# Editing a minibinder against IscR

The target was the bacterial HTH-type transcriptional regulator IscR.

Target sequence: MNVSTKGRYALRALTHLAESFLKNDNKPVSIKHISERENISNRYLENIFVTLRKASIIKSIKGEKGGFMLAKPPKDISVYDVLEAVEKGVSPSKCVMNVKMCGNAQKCGIRKVWVGLDKVISGYLKQTKLSEVAENHTPQK

Starting binder sequence: DVFLAMRQYLRERGYDSSREVVDRLFDRWLRAAAVEVGRDDYFDALDGFEDEDEAIRAMRRFLDRNL

Modelled complex:
């Protein structure tokens, strides 16, 4: 399984917004704060957050006490939603993603294996909510 | 984490490792790395390496050449 760096960083960053939602009245969280806590560059996080905002997973709040917050409850945001927003697809191989990229996709007997695995992975990720991830995530202070 | 590794590499060699400096150097490196790994969007460069250790080695080579 190939989860991109953007996907991993997006999930780590979003746990801070989810924590704010669950424990701090959904107060906005700054990119600077997340960058410092997770050791992710500010520009890289900005790029990820543009994508997450376009996907309506987060929203921005302007002003001195501004920042970012979740656009909906973390129990309503799946890991699949996050990964699909920041990646060009969630799949164990390119054959499943694009039949034409696999030159023998229609005659490849193992393609059915990858399709089946993709369904299992996708189902798990769709059922796993950001609230669960945030509860189990303990960033080392 | 490649960002943390860059910061540590700079600190160990006596360079300015403030977040502002590291952020700028990291951005410069990502742009060079994107060319190296064949990615049009330089924010995809990290995913062009086989693993994080390879990315860190490439980052250190970049710093050795440019510092």
């Amino acid at each position: 399984m190939n989860v991109s760096t953007k996907g991993r960083y997006a999930l780590r960053a979003l746990t801070h917004l989810a924590e704010s939602f669950l424990k701090n009245d959904n107060k906005p969280v700054s990119i600077k704060h997340i960058s410092e806590r997770e050791n992710i560059s500010n520009r890289y996080l900005e790029n990820i957050f543009v994508t997450l905002r376009k996907a309506s997973i987060i929203k921005s709040i302007k002003g001195e006490k501004g920042g970012f917050m979740l656009a909906k409850p973390p129990k309503d945001i799946s890991v699949y939603d996050v990964l699909e927003a920041v990646e060009k697809g969630v799949s164990p191989s390119k054959c499943v993603m694009n039949v034409k990229m696999c030159g023998n996709a229609q005659k490849c007997g193992i393609r059915k294996v990858w399709v089946g695995l993709d369904k299992v992975i996708s189902g798990y990720l769709k059922q796993t909510k950001l609230s669960e991830v945030a509860e189990n995530h303990t960033p080392q202070k | 984490d490649v960002f943390l590794a860059m910061r540590q590499y700079l600190r160990e060699r006596g360079y300015d490792s403030s977040r502002e400096v590291v952020d700028r150097l990291f951005d410069r490196w990502l742009r060079a790395a994107a060319v190296e790994v064949g990615r049009d969007d330089y924010f995809d460069a990290l995913d062009g390496f086989e693993d994080e250790d390879e990315a860190i080695r490439a980052m250190r080579r970049f710093l050795d050449r440019n510092l």

All structures and outcomes described here were predicted by computation, and none was measured.

Trial 1. The binder edit Q8R was expected to make no real difference. Neither glutamine nor arginine at this helix 1 position kept a steady contact with the target, so the added charge apparently had nothing to act on. The starting design remained the parent sequence, meaning the best design so far, on which each trial was built and against which it was judged.

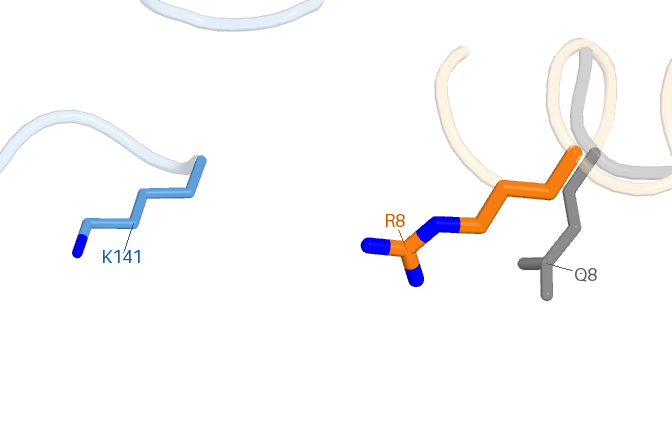
Q8R is shown with target K141, with the old side chain in gray, the new one in orange and the target in blue. In every panel, a dashed line is a polar contact in that particular model; only those that persist from model to model count as bonds in the text.

Trial 2. Together, V2I, F26N and D47E were expected to hurt badly. In the parent sequence, V2 grazed target Y9, F26 in helix 2 rested on target S41, and D47 in helix 3 lay against target S4 and T5, hydrogen bonding to the latter. The variant could not be placed reliably on the target. Losing the aromatic ring or lengthening the acid may have spoiled the fit.

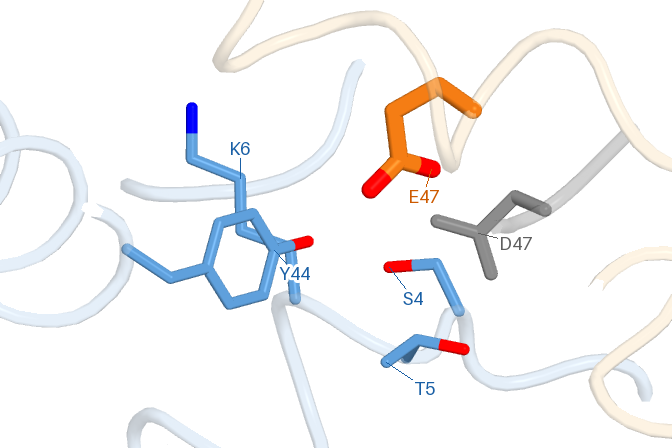
D47E is shown with target S4, T5, K6 and Y44.

Trial 3. R19L with F43D was expected to hurt, and left the binding position uncertain. Binder R19, in helix 2, had donated a hydrogen bond to target S35, which a leucine side chain cannot do. Binder F43, in helix 3, had covered target Y44 and N47, a job poorly suited to a small, charged aspartate. Either loss could have mattered.

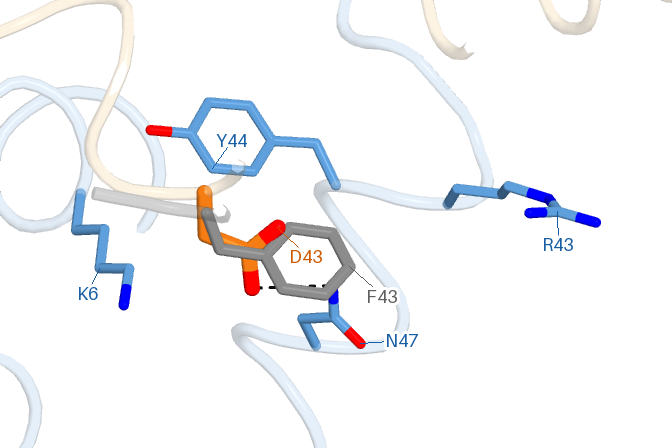
F43D is shown with target K6, R43, Y44 and N47.

Trial 4. Pairing Q8D with R19L left the prediction about level, and the parent sequence stood. Binder position 8 still had no lasting contact. L19 gave up the hydrogen bond to target S35 but stayed against target E36. Elsewhere, binder D23 gained hydrogen bonds to target S41 and the R43 backbone, while binder L46 lost touch with target Y44. The gains may have offset the losses.

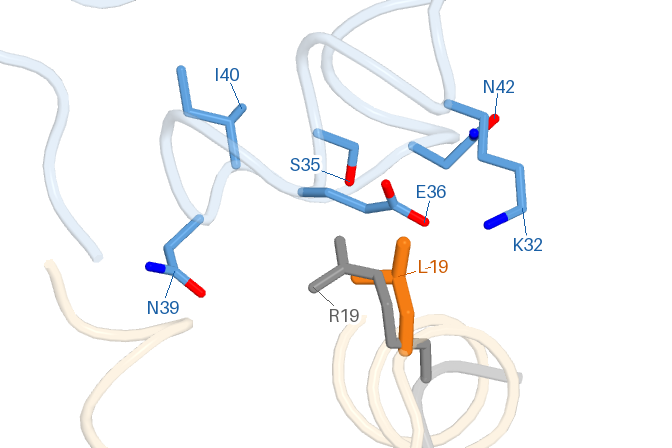
R19L is shown with target S35, E36, N39 and their neighbors.

Trial 5. R7L and F43D were expected to hurt, and no dependable complex emerged. Binder R7, in helix 1, had no steady target contact to lose. Suspicion therefore fell on F43D, which again removed the ring from target Y44 and N47, although that edit was never tested alone.

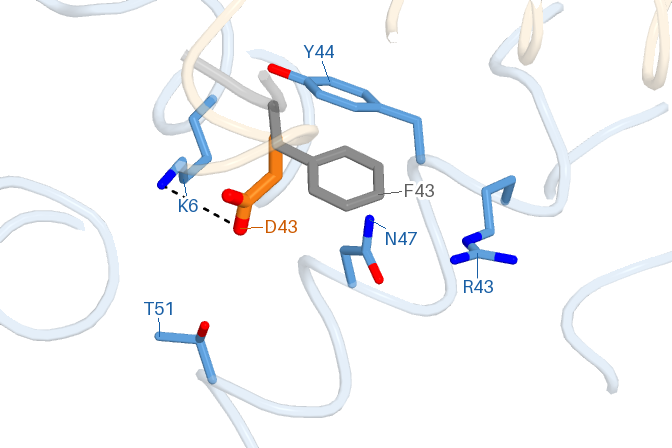
F43D is shown with target K6, R43, Y44, N47 and T51.

Trial 6. D23E, in helix 2, was expected to help. Aspartate had touched only target N42. Glutamate kept the packing and backbone hydrogen bond there, and also lay against target S41 and hydrogen bonded to it. Binder R19 gained a hydrogen bond to the target I40 backbone, while binder F43 and D47 lost hydrogen bonds to target Y44 and T5, respectively. The extra methylene probably gave the same charge a better reach. D23E entered the parent sequence.

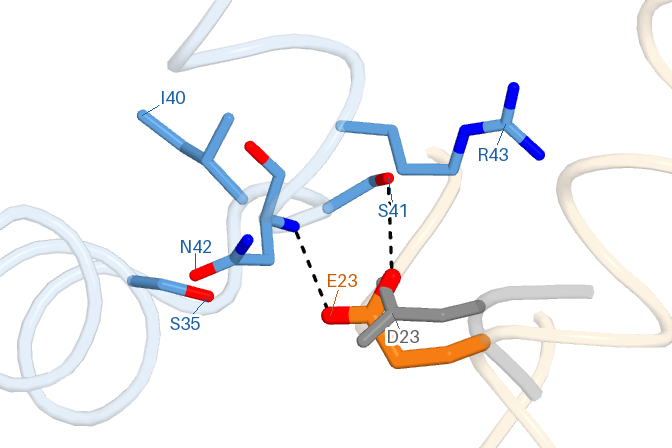
D23E is shown with target S35, I40, S41, N42 and R43.

Trial 7. The combination of F3W and D47E was expected to hurt. In helix 1, tryptophan met target N39 and S41 as phenylalanine had. Binder E47 kept the aspartate's contacts and added a hydrogen bond to the target K6 backbone. Binder E23 gained a bond to the target R43 backbone, while binder R19 lost its bond to target I40. These contacts did not readily explain the decline.

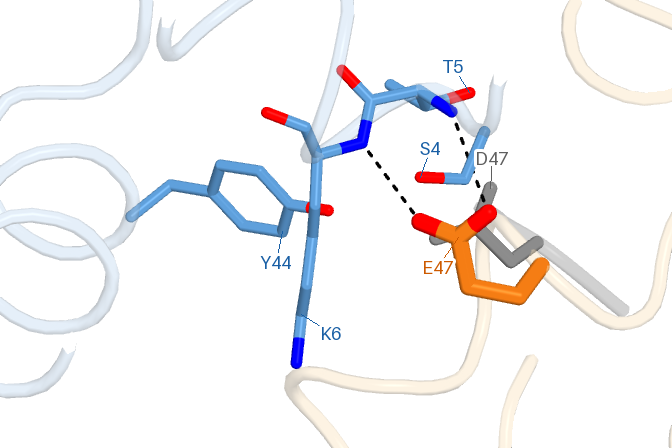
D47E is shown with target S4, T5, K6 and Y44.

Trial 8. On its own, D44F in helix 3 was expected to hurt severely. Aspartate had formed a salt bridge with target K6, and with phenylalanine there the binder had no trustworthy placement. A bulky, neutral ring cannot pair with lysine in the same way, so the lost bridge, the added bulk or both were likely responsible.

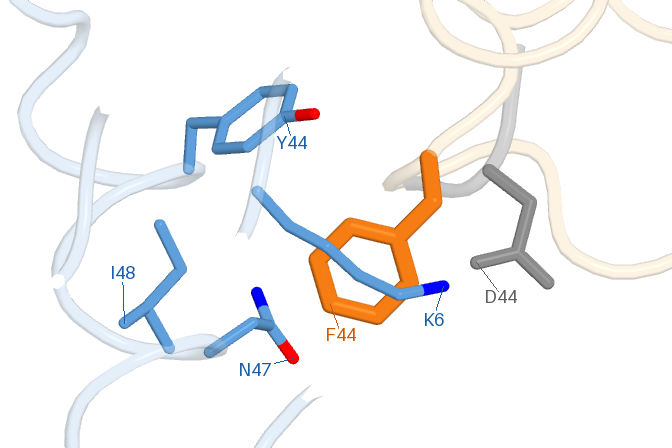
D44F is shown with target K6, Y44, N47 and I48.

Trial 9. F43W was expected neither to help nor to hurt, and was not kept. Tryptophan lay against target R43, Y44 and N47, just as phenylalanine did in the parent sequence. This patch seemed to have room for a larger ring without rewarding it.

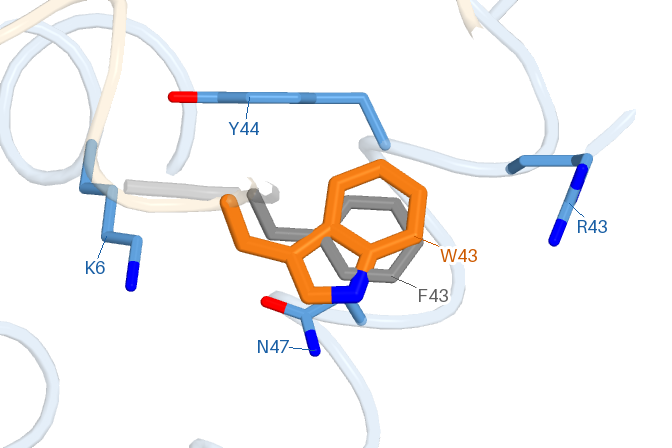
F43W is shown with target K6, R43, Y44 and N47.

Trial 10. F3Y and L4E, neighbors in helix 1, were expected to hurt greatly. Tyrosine preserved the packing on target N39 and S41, but glutamate hardly reached target N39, where leucine had rested. Binder R19 lost its hydrogen bond to the target I40 backbone, and binder D47 regained one to target T5. Making this nonpolar pair more polar may have been costly, since polar groups must shed water to pack.

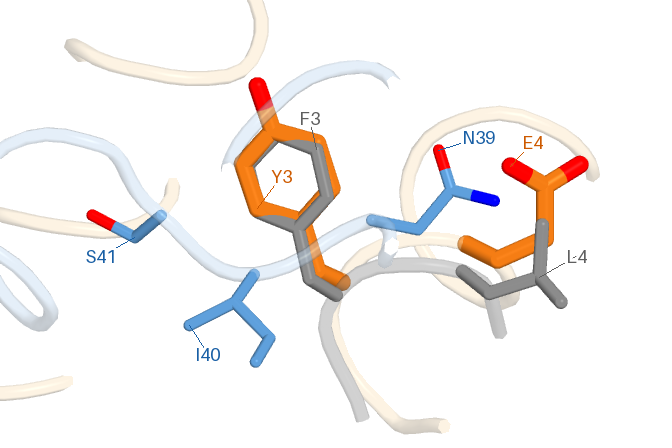
F3Y and L4E are shown with target N39, I40 and S41.

Trial 11. R7M with L30M was expected to help, and both edits joined the parent sequence. Binder R7 had by now acquired a hydrogen bond to target N39. M7 made no steady contact, and binder R19 switched from the target I40 backbone to N39. In helix 2, M30 lay on target Y44 as leucine had. Flexible methionine may have fitted that ring better, or the shift of R19 may have mattered; the trial could not separate them.

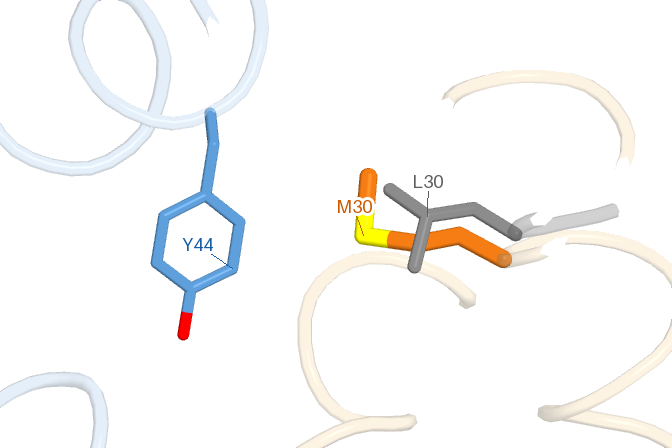
L30M is shown with target Y44.

Trial 12. Made together, Q8R, F43M and E50P were expected to help. Binder R8 now brushed target K141, M43 took over the packing on target R43, Y44 and N47, and P50, in a loop, only skimmed target N2, like the glutamate before it. Such similar contacts left the gain unexplained, though methionine can adapt to a surface and proline can stiffen a loop. All three edits were carried forward.

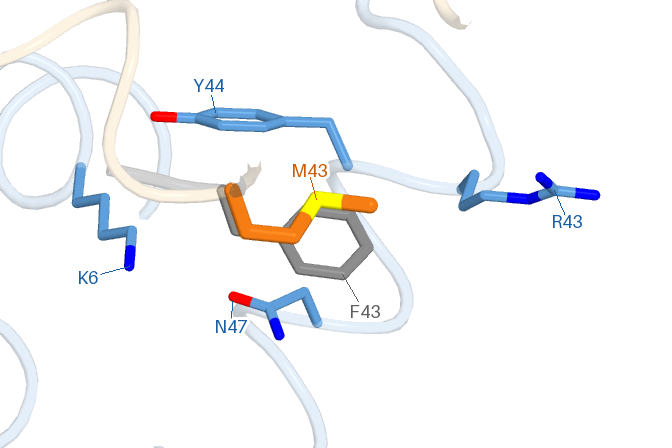
F43M is shown with target K6, R43, Y44 and N47.

Trial 13. Little change was expected from V35I and R39K. These binder positions, in helix 2 and the following loop, held no steady target contact before or after. Both edits also preserved the side chain's character, which fitted the neutral result. Neither was adopted.

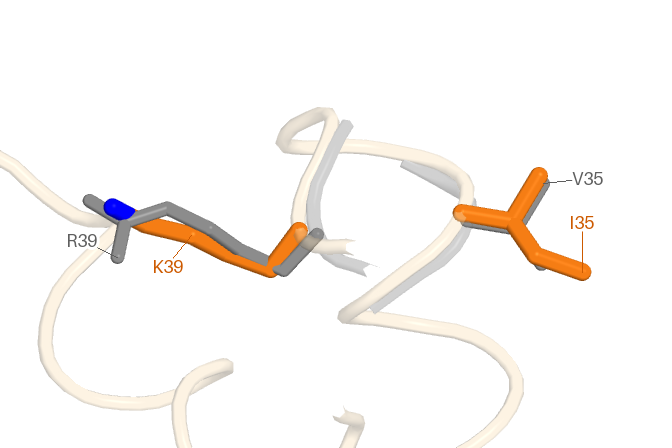
V35I and R39K are shown, with no target residue near enough to draw.

Trial 14. D1H, at the binder's amino terminus, was expected to hurt. Aspartate had made a salt bridge with target R12 and had both touched and hydrogen bonded to target Q140. H1 offered only a backbone hydrogen bond to target Y9, and binder R19 lost its bond to target N39. The negative charge was probably what suited this spot beside an arginine.

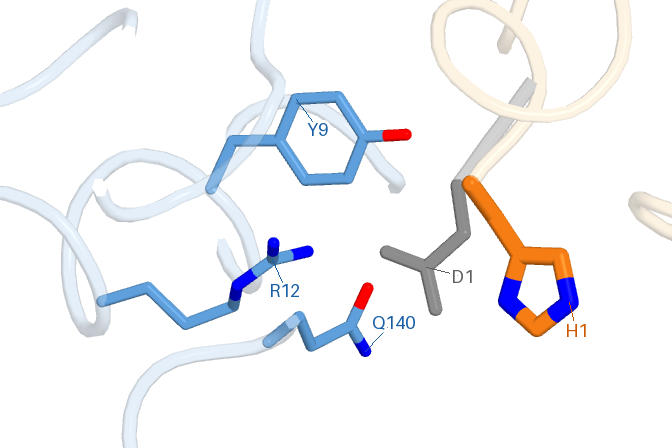
D1H is shown with target Y9, R12 and Q140.

Trial 15. L4Q, Y42P and R60Y were expected to hurt as a group. Binder Q4 stayed on target N39 and added a hydrogen bond to the target K141 backbone, P42 lost tyrosine's faint contact with target R43, and position 60 in helix 4 remained out of contact. Binder R19 moved its hydrogen bond from target N39 back to I40. Proline may have disturbed helix 3, but the contacts identified no clear cause.

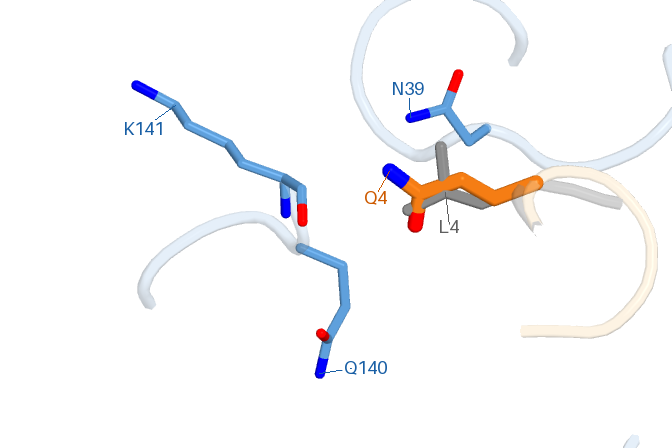
L4Q is shown with target N39, Q140 and K141.

Trial 16. F3Y, E23S and E52D were expected to hurt a great deal, and the variant found no convincing position on the target. Binder F3 had covered target N39, I40 and S41, binder E23 had hydrogen bonded to target S41 and N42, and binder E52 in helix 4 had bonded to target Y9. Shorter side chains at 23 and 52 may have fallen short of their partners, and the new hydroxyl at 3 could also have contributed.

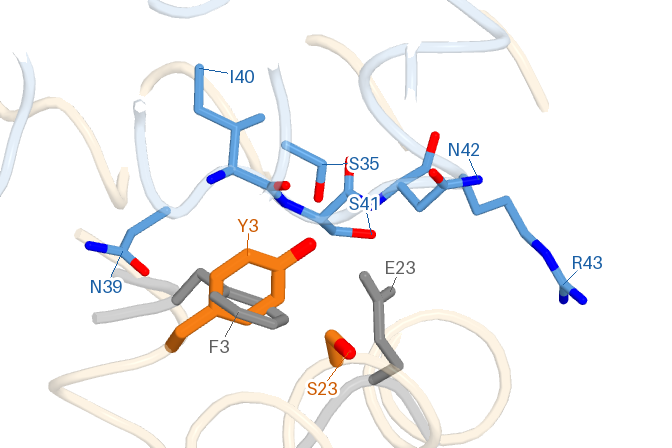
E23S and F3Y are shown with target S35 and N39 through R43, with the variant laid onto the parent sequence's pose.

Trial 17. E23Y plus D47T was expected to hurt sharply. The pair removed the acids that had accepted hydrogen bonds at target S41 and N42 and at the target T5 backbone. No reliable structure was available for the variant, but bulky tyrosine and branched threonine were plausibly poor substitutes for carboxylates. Their separate effects remained unknown.

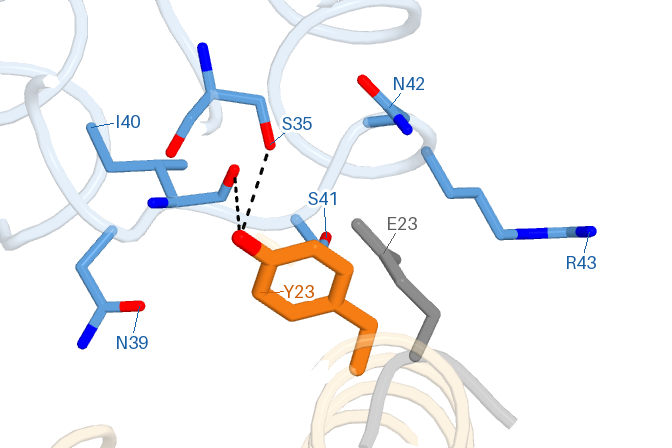
E23Y is shown with target S35 and N39 through R43.

Trial 18. R19L alone was expected to hurt heavily, with the binder's placement unresolved. Arginine had hydrogen bonded to target S35, its backbone and N39, while leaning on target E36. The same edit had been tolerated alongside Q8D in trial 4, when R19 had a smaller role and binder D23 formed new bonds. The interface had perhaps come to depend on this arginine as the parent sequence changed.

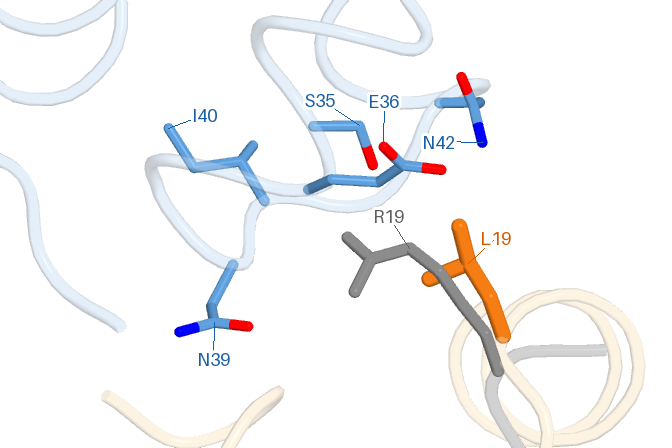
R19L is shown with target S35, E36, N39, I40 and N42.

Trial 19. E23K, D27G and Y42F were expected to hurt badly, and yielded no credible complex. Lysine reversed the charge facing target S41 and N42. Glycine removed the salt bridge to target R43 and may have loosened helix 2. Binder Y42 had only grazed target R43, so the lost acids seemed the likelier causes.

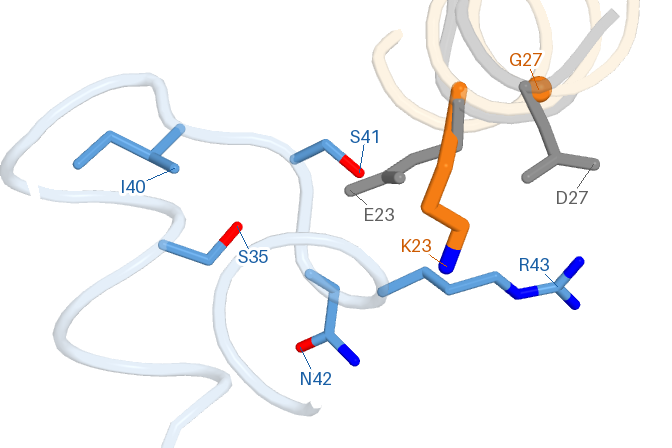
E23K and D27G are shown with target S35 and I40 through R43, with the variant laid onto the parent sequence's pose.

The best design overall came from trial 12. It carried R7M, Q8R, D23E, L30M, F43M and E50P, and was predicted to be far better than the start.

Final binder sequence: DVFLAMMRYLRERGYDSSREVVERLFDRWMRAAAVEVGRDDYMDALDGFPDEDEAIRAMRRFLDRNL

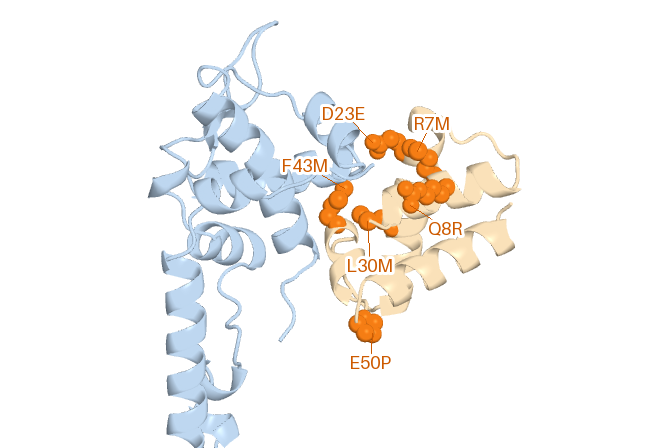
The whole final complex is shown with the target in pale blue, the binder in pale orange and the side chains that differ from the start as orange spheres.

The predictions favored acidic binder residues opposite the target's basic ones: D1 at target R12, D44 at target K6 and, on less direct evidence, D27 at target R43. Along the target stretch from S35 to N42, they favored long hydrogen-bonding side chains, namely glutamate over aspartate at binder position 23 and, in the final design, arginine at 19. Binder D47 at target T5 and binder E52 at target Y9 were also retained, though they were only ever edited in combinations.

For packing, the favored design kept F3 and L4 against the target loop around N39, F26 on target S41, and M30, M43 and L46 around target Y44. Binder position 43 accepted phenylalanine, tryptophan or methionine, suggesting a need for a sizeable nonpolar side chain, with or without a ring.

The predictions disfavored replacing the salt-bridging acids. They also went against combinations that put aspartate at binder position 43, altered F3 or D47, made position 4 polar, removed the acid at 23, or placed proline or glycine in an interface helix.